Side-chain replacements in a nanobody against a bacterial carrier domain-containing protein

The target was a bacterial carrier domain-containing protein, possibly a single domain of it: MHDKLVLLFADELDVDPATLNDASSPDTVDSWDSLAAMRLVAAIETVFSVSLSARDVMRMRTIGIAREVLQAKGADI

The starting design was a nanobody (VHH): QLQLVESGGGLVQAGGSMRLSCAASRNDGIFSMGWHRQAPGKQRELVAKILLGYTLYADSVKGRFTISRDNTKNTVYLQMNSLKVEDTAVYYCAARLIDDAGFYWGQGTQVTVSS

In silico complex, binder last:
Amino acid sequence: MHDKLVLLFADELDVDPATLNDASSPDTVDSWDSLAAMRLVAAIETVFSVSLSARDVMRMRTIGIAREVLQAKGADI
Amino acid sequence: QLQLVESGGGLVQAGGSMRLSCAASRNDGIFSMGWHRQAPGKQRELVAKILLGYTLYADSVKGRFTISRDNTKNTVYLQMNSLKVEDTAVYYCAARLIDDAGFYWGQGTQVTVSS
């Protein structure tokens, strides 16, 4: 079962959602490079209607941390 | 399985407009659907998509292209305005299903913008 955040990451990173989990990171997903990170930020801000500060982005080293950041901002996650 | 059928495309003069259509063989379970393009000798790149109901655009087409979806026909449209020669490419419809891996791709449609 895949949640909204995992589907967003899978689409932006062009990988099977089943291969992603909260521990997934640029170290575990080859397609998660600096350009992908920029696309992820834009997609997250759009889909979840949030603004991500530079500090937020620097914290978001894994999908799990991204989930925490979004939950703290009251996103529908 | 999902099948995608593109239509539209062809030759248009710079500054002109064109509309592409992509019909999907099913409506449910699609969480990402949109358009990529590939110019000769270049890598395929995202143009525009509808991801989880939200529109996202490549910077190079913002303000000129509009993606939309007809909920009754399982069809996604790309309205391309103010076309430039550098928009010349094969445009591919692409979609992802929530219950399946990978992209599904259409056959592609050629868009040629002449100066």

All structures and binding effects described here were computed estimates that would need confirming by experiment. Residues are numbered sequentially along each chain, not by an antibody scheme.

The starting design sat across a largely nonpolar helical surface and a neighbouring acidic stretch. In the binder's CDR2, L51 lay against target L8 and D11, L52 against target K4 and L7, Y54 against target T46 and V47, and L56 against target A43 and T46, while K49 formed salt bridges with target D11 and E12. In CDR1, F31 touched target L7 and D11, and S32 hydrogen-bonded to that aspartate. In CDR3, R96 formed salt bridges with target D11 and D14 and a hydrogen bond to the backbone of target V15. Binder I98, A101 and F103 rested on target L7, D16 and D14, respectively.

Each trial made one or two replacements in the parent sequence, meaning the best binder so far, and was judged against it.

Trial 1. With I98->F in CDR3, binding was expected to stay about level with the parent sequence. Phenylalanine kept the isoleucine's contact with target L7 and also reached target M1. The larger ring was accommodated, but touching more of the target brought no clear benefit, and the replacement was not kept.

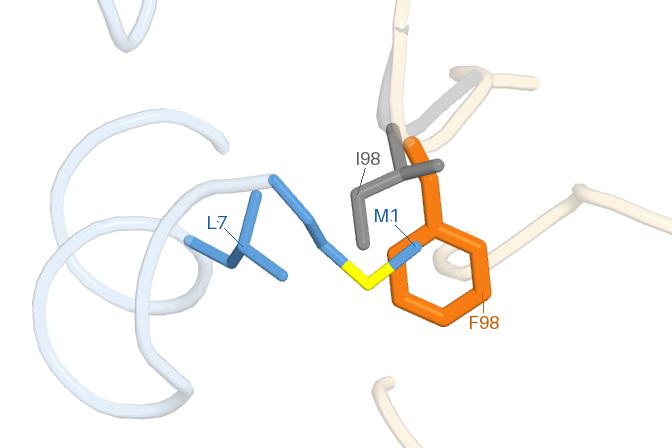
I98->F with target M1 and L7, showing the old side chain in gray, the new one in orange and target residues in blue. The close-ups each come from a single predicted structure, whose polar contacts are dashed; some don't hold up in repeat predictions, and the text doesn't count them.

Trial 2. Against the parent sequence, the variant with K49->R and L51->W in CDR2 was predicted to bind far more weakly. Lysine had paired with target D11 and E12, and leucine had fitted against target L8 and D11. The variant could not be placed reliably and was dropped. Arginine preserved the charge, so added bulk was a plausible cause, though neither replacement could be singled out.

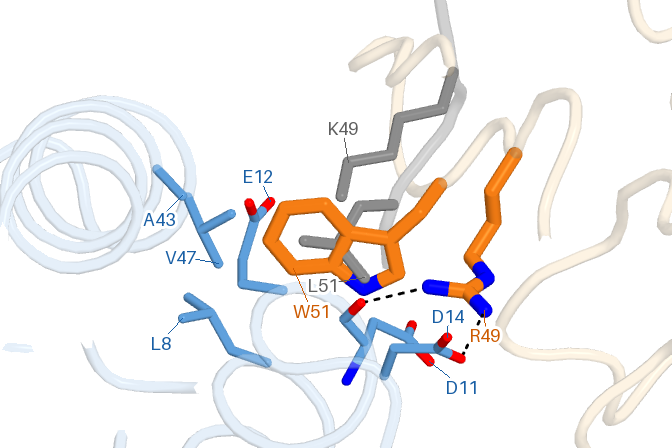
K49->R and L51->W with target L8, D11, E12 and nearby residues.

Trial 3. F31->L in CDR1 together with L56->V in CDR2 seemed to diminish predicted affinity. Both shrank a nonpolar side chain, one lying on target L7 and D11 and the other on target A43 and T46. Shorter groups may have covered these surfaces less well, but no trustworthy pose was available to check this. The parent sequence stood.

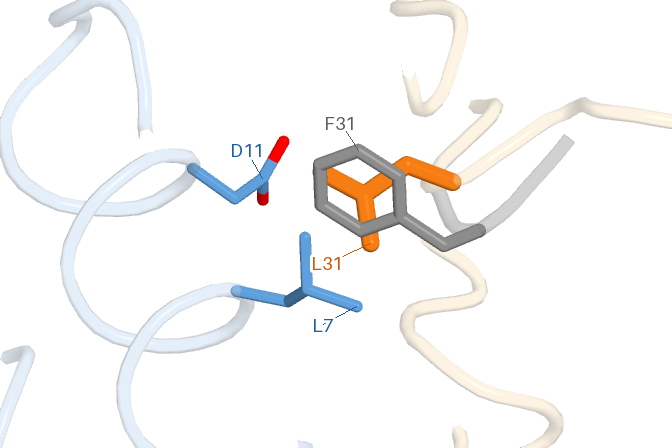
F31->L beside target L7 and D11.

Trial 4. Once L52->K was made in CDR2, binding was expected to fall far below that of the parent sequence. Leucine had lain against target K4 and L7, whereas the lysine variant had no dependable pose. A positive charge would probably be unwelcome beside another lysine and a nonpolar side chain. Leucine was retained.

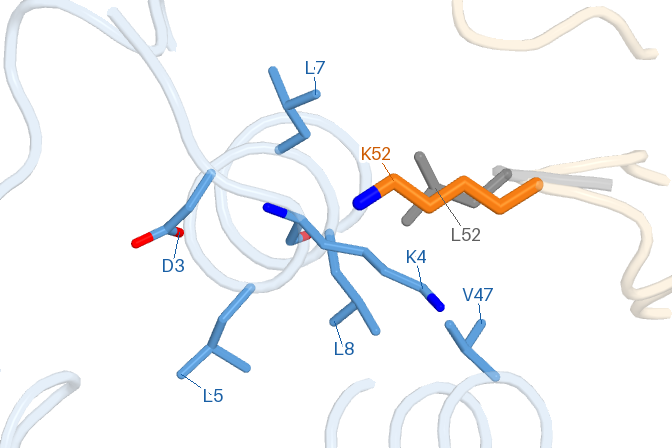
L52->K laid onto the earlier design's pose, near target K4, L7, L8 and V47.

Trial 5. The CDR2 variant with L52->D and L56->W was predicted to bind much more weakly than the parent sequence and was set aside. Its position on the target was uncertain. Burying aspartate against target L7 would mean stripping water from a charge, and tryptophan may have been too large for the leucine's place on target A43 and T46. Either could have been responsible.

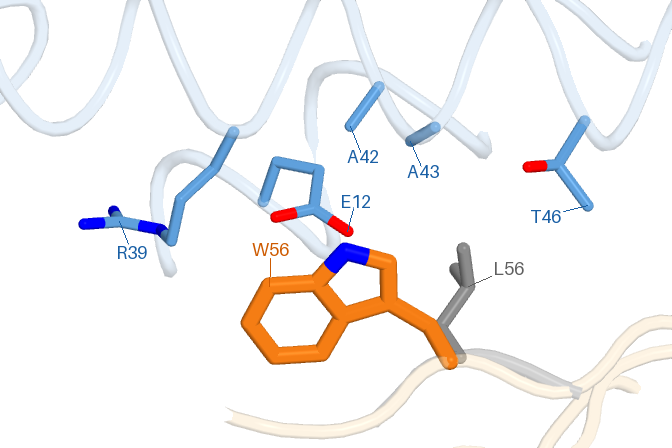
L56->W laid onto the earlier design's pose, near target E12, R39, A43 and T46.

Trial 6. L51->R in CDR2 appeared to cut computed affinity sharply. Arginine might look like a partner for target D11, but the leucine had also touched target L8. With no reliable pose to inspect, the likeliest reading was that this site needed a well-fitting nonpolar group more than another charge. Leucine stayed.

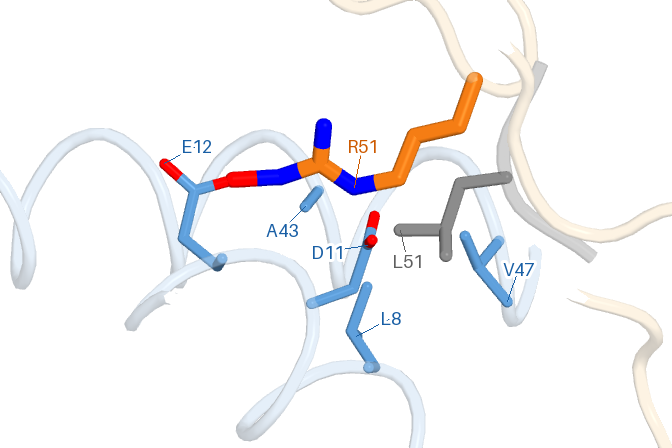
L51->R among target L8, D11, E12, A43 and V47.

Trial 7. With R96->W in CDR3, binding was expected to decrease greatly relative to the parent sequence. Arginine had tied together target D11, D14 and the V15 backbone. Tryptophan has no charge and only one side-chain hydrogen-bond donor, so it probably could not sustain that network. The variant lacked a credible pose and was not kept.

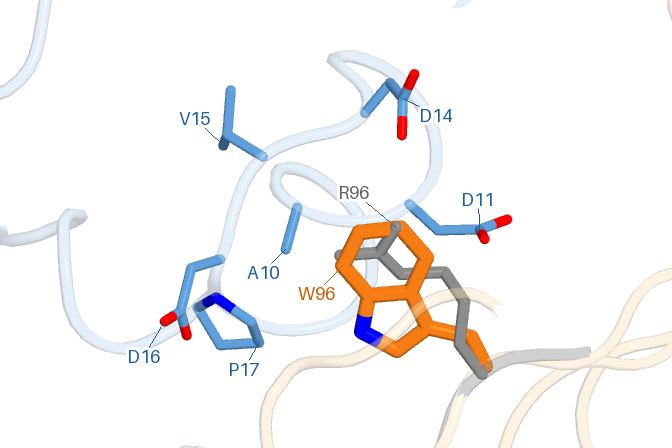
R96->W laid onto the earlier design's pose, near target D11, D14 and V15.

Trial 8. Compared with the parent sequence, the variant with S32->T in CDR1 and K49->Y in CDR2 was predicted to bind far more weakly. Both original residues had engaged target D11, and lysine had also reached target E12. Tyrosine removed a complementary charge, while threonine's extra methyl group may have caused crowding. No clear pose emerged to distinguish these ideas, and both replacements were dropped.

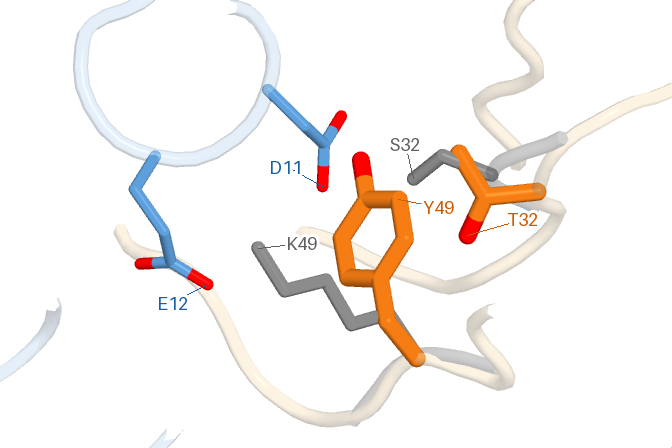
S32->T and K49->Y laid onto the earlier design's pose, with target D11 and E12.

Trial 9. Y54->S in CDR2 with A101->N in CDR3 seemed to enhance predicted affinity greatly, and this variant became the parent sequence. Serine still touched target T46 and V47, and asparagine still touched target D16. Elsewhere, binder L51 gained contact with target V47 and binder L52 with target L8. Binder R96 lost its hydrogen bond to target V15, and binder F103 eased away from target D14. Removing the tyrosine ring may have let CDR2 settle closer, although the two replacements were not tested apart.

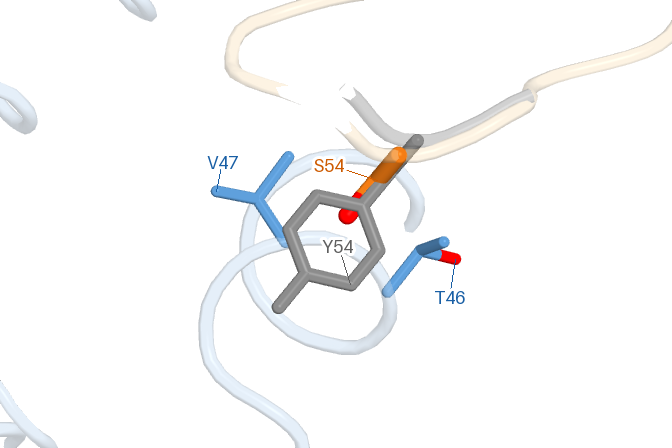
Y54->S beside target T46 and V47.

Trial 10. After L51->I in CDR2 and N101->H in CDR3, binding was expected to drop steeply from that of the parent sequence, so neither was kept. Isoleucine held target L8 and D11 but lost target V47, and binder S32 sat less closely against target D11. Histidine added a hydrogen bond to target D16. Leucine's particular shape may have mattered more than that bond, though histidine could have carried its own cost.

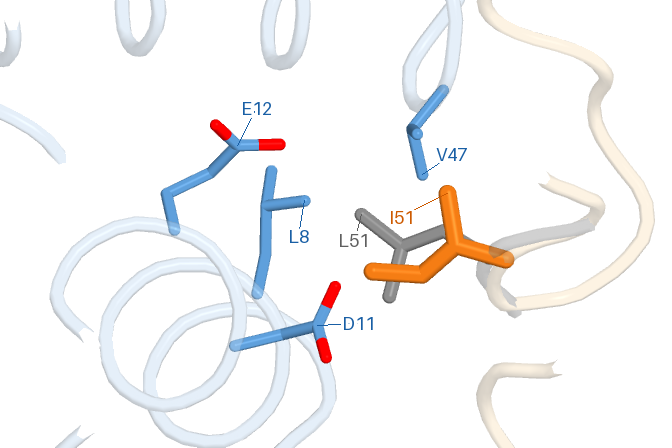
L51->I with target L8, D11, E12 and V47.

Trial 11. The variant with F31->I in CDR1 and S54->F in CDR2 was computed to bind much more weakly than the parent sequence and was discarded. Isoleucine still met target L7, and phenylalanine met target T46 and V47. Binder F103 regained target D14, but binder L51 and L52 both lost target V47, and binder S32 loosened against target D11. This echoed trial 9, suggesting that a ring at position 54 held neighbouring leucines off the target, although F31->I may have contributed.

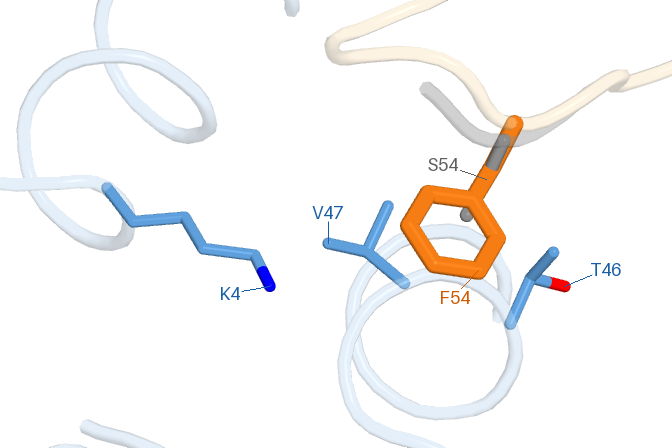
S54->F with target K4, T46 and V47.

Trial 12. K49->R alone in CDR2 appeared to lower predicted affinity. Arginine formed salt bridges with target D11 and E12 just as lysine had, so the contacts did not explain the loss. Its broader charged group may simply have fitted less comfortably. Lysine was retained.

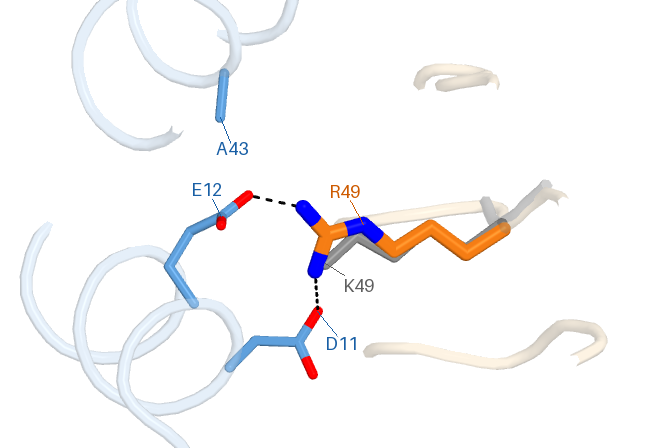
K49->R with target D11, E12 and A43.

Trial 13. With S32->A in CDR1, binding was expected to remain roughly that of the parent sequence. Alanine gave up the hydrogen bond to target D11 and only grazed it, while binder R96 gained a hydrogen bond to that residue's backbone and a contact with target D14. The serine's bond therefore seemed dispensable, or readily compensated. With no clear gain, serine stayed.

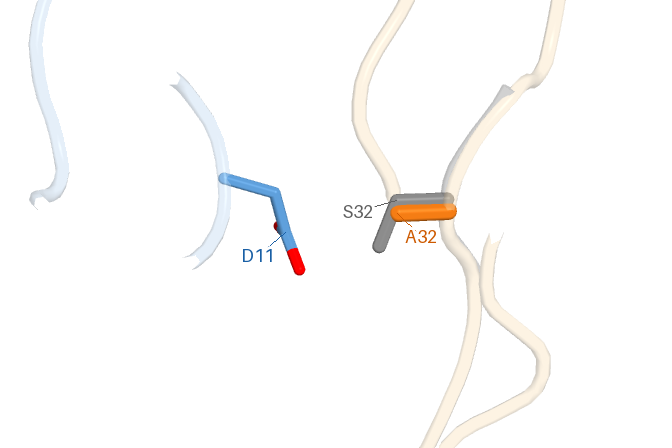
S32->A beside target D11.

Trial 14. Set against the parent sequence, the variant with S32->T in CDR1 and L51->A in CDR2 was predicted to bind far more weakly. It could not be positioned with confidence and was not kept. Alanine was probably too short to span target L8, D11 and V47 as leucine had. Threonine, replacing the serine beside target D11, again came paired, leaving its share unknown.

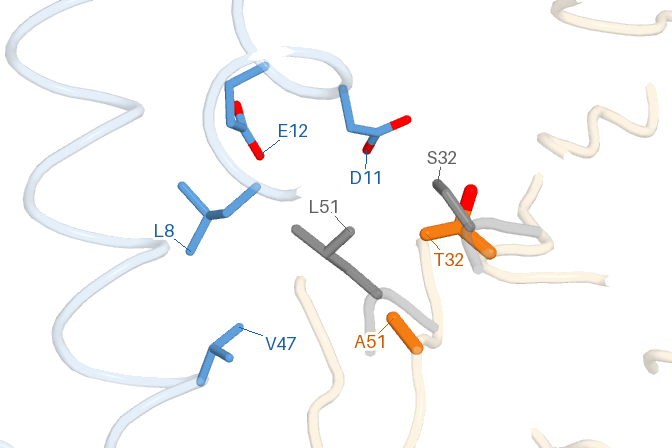
S32->T and L51->A laid onto the earlier design's pose, with target L8, D11, E12 and V47.

Trial 15. N101->A with F103->R, both in CDR3, seemed to raise predicted affinity, and both entered the parent sequence. Phenylalanine had only brushed target D14, whereas arginine formed salt bridges with target D11 and D14 and hydrogen-bonded to the D11 backbone. Binder R96 gave up its bridge to target D14 but bonded to the backbone of target A10 and V15, and binder S32 lost some contact with target D11. The restored alanine still touched target D16. Added charge pairing was the likely benefit, though it was not isolated.

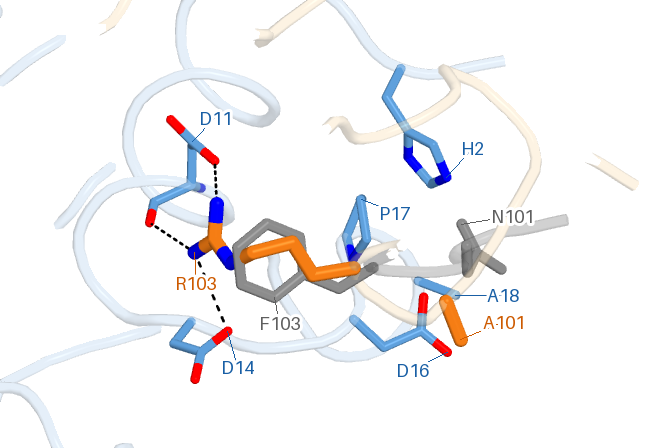
N101->A and F103->R with target D11, D14, D16 and nearby residues.

Trial 16. Once I98->E was made in CDR3, binding was expected to stay about even with the parent sequence. Isoleucine had by now only skimmed target H2 and L7, and glutamate lay against the latter. Binder R96 regained its salt bridge with target D14 while losing its bond to the backbone of target A10. As in trial 1, position 98 appeared tolerant, and isoleucine remained.

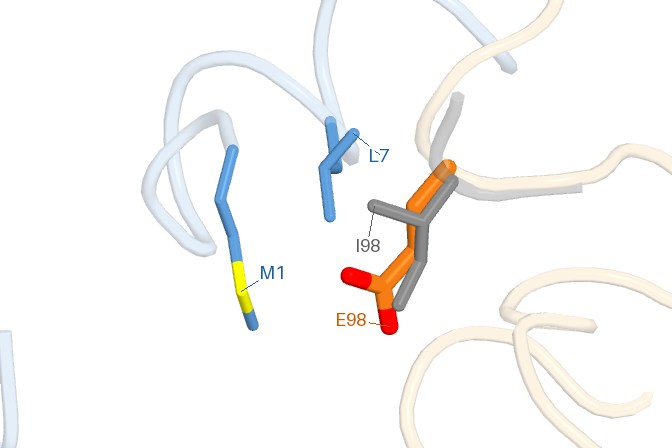
I98->E with target M1 and L7.

Trial 17. The CDR2 variant with K49->T and L56->S was predicted to bind much more weakly than the parent sequence and was dropped. Threonine lost both salt bridges to target D11 and E12, and serine traded contact with target A43 and T46 for a hydrogen bond to target E12. The binder shifted: its F31 reached target L8 and its R96 reached target L7 and P17, but its L51 left target D11 and its L52 left target K4 and L8. Together, the two original residues had apparently held CDR2 in place.

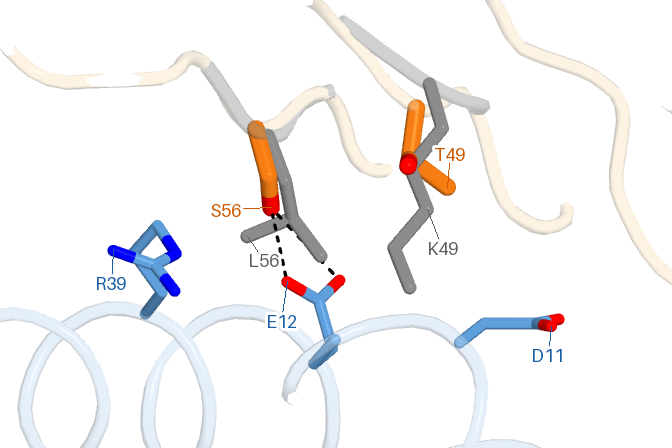
K49->T and L56->S with target D11, E12 and R39, the old binder laid onto the new pose.

Trial 18. D100->G in CDR3 appeared to enhance computed affinity and was carried into the parent sequence. Aspartate had scarcely reached target P17, and glycine made only glancing contact with target D16 and P17, so direct contacts did not account for the gain. Removing a negative charge near an acidic loop may have eased repulsion, or glycine may have let CDR3 bend more freely.

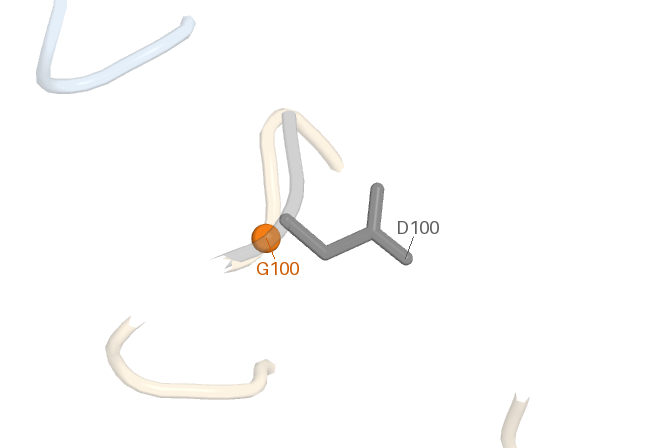
D100->G, with no target residue close enough to be drawn.

Trial 19. With R96->N in CDR3, binding was expected to decrease relative to the parent sequence. Asparagine hydrogen-bonded to target D11 but lost the bonds to the backbone of target A10 and V15. Binder F31, S32 and I98 gained contacts with target P17, D11 and L7, respectively, while binder S54 lost target T46 and binder A101 lost target D16. Arginine's reach and charge probably suited this site better, and it was retained.

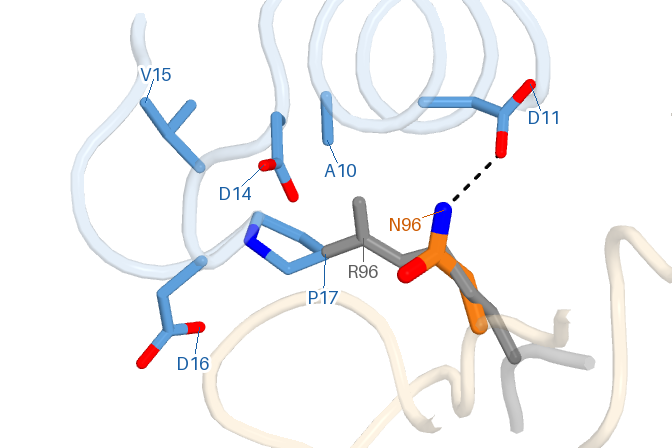
R96->N with target A10, D11, V15 and nearby residues.

The best design overall came from trial 18 and differed from the start by Y54->S, D100->G and F103->R. It was predicted to bind far more tightly than the starting design, and its interface was modelled with confidence.

Its sequence was: QLQLVESGGGLVQAGGSMRLSCAASRNDGIFSMGWHRQAPGKQRELVAKILLGSTLYADSVKGRFTISRDNTKNTVYLQMNSLKVEDTAVYYCAARLIDGAGRYWGQGTQVTVSS

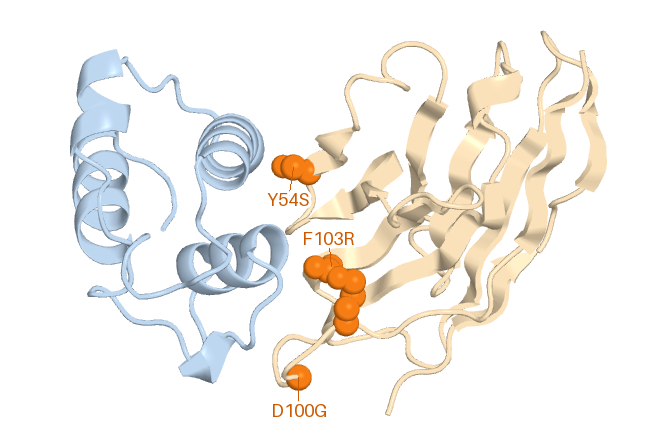
The whole final complex, with the target in pale blue, the binder in pale orange and side chains that differ from the start as orange spheres.

Taken together, the predictions favored a binder that met the target's acidic stretch with positive charge. Binder K49 paired with target D11 and E12, binder R103 paired with target D11 and D14, and binder R96 lay on target D11 while bonding to the backbone of target A10 and V15. Charge alone seemed insufficient, since lysine was preferred to arginine at position 49. Near the acidic loop, glycine was favored over aspartate at binder position 100.

On the helical surface, the predictions favored leucines at binder positions 51, 52 and 56, covering target K4, L8, A43, T46 and V47, with binder F31 on target L7 and a small residue at position 54. The evidence for positions 31, 54, 56 and 103 came only from paired replacements and was correspondingly less certain. Binder position 98 tolerated very different side chains, and position 32 accepted alanine. The changes to avoid, by these predictions, were charges at binder positions 51 and 52, loss of binder K49 or R96, and probably a ring at position 54 or any reshaping of the leucine at position 51.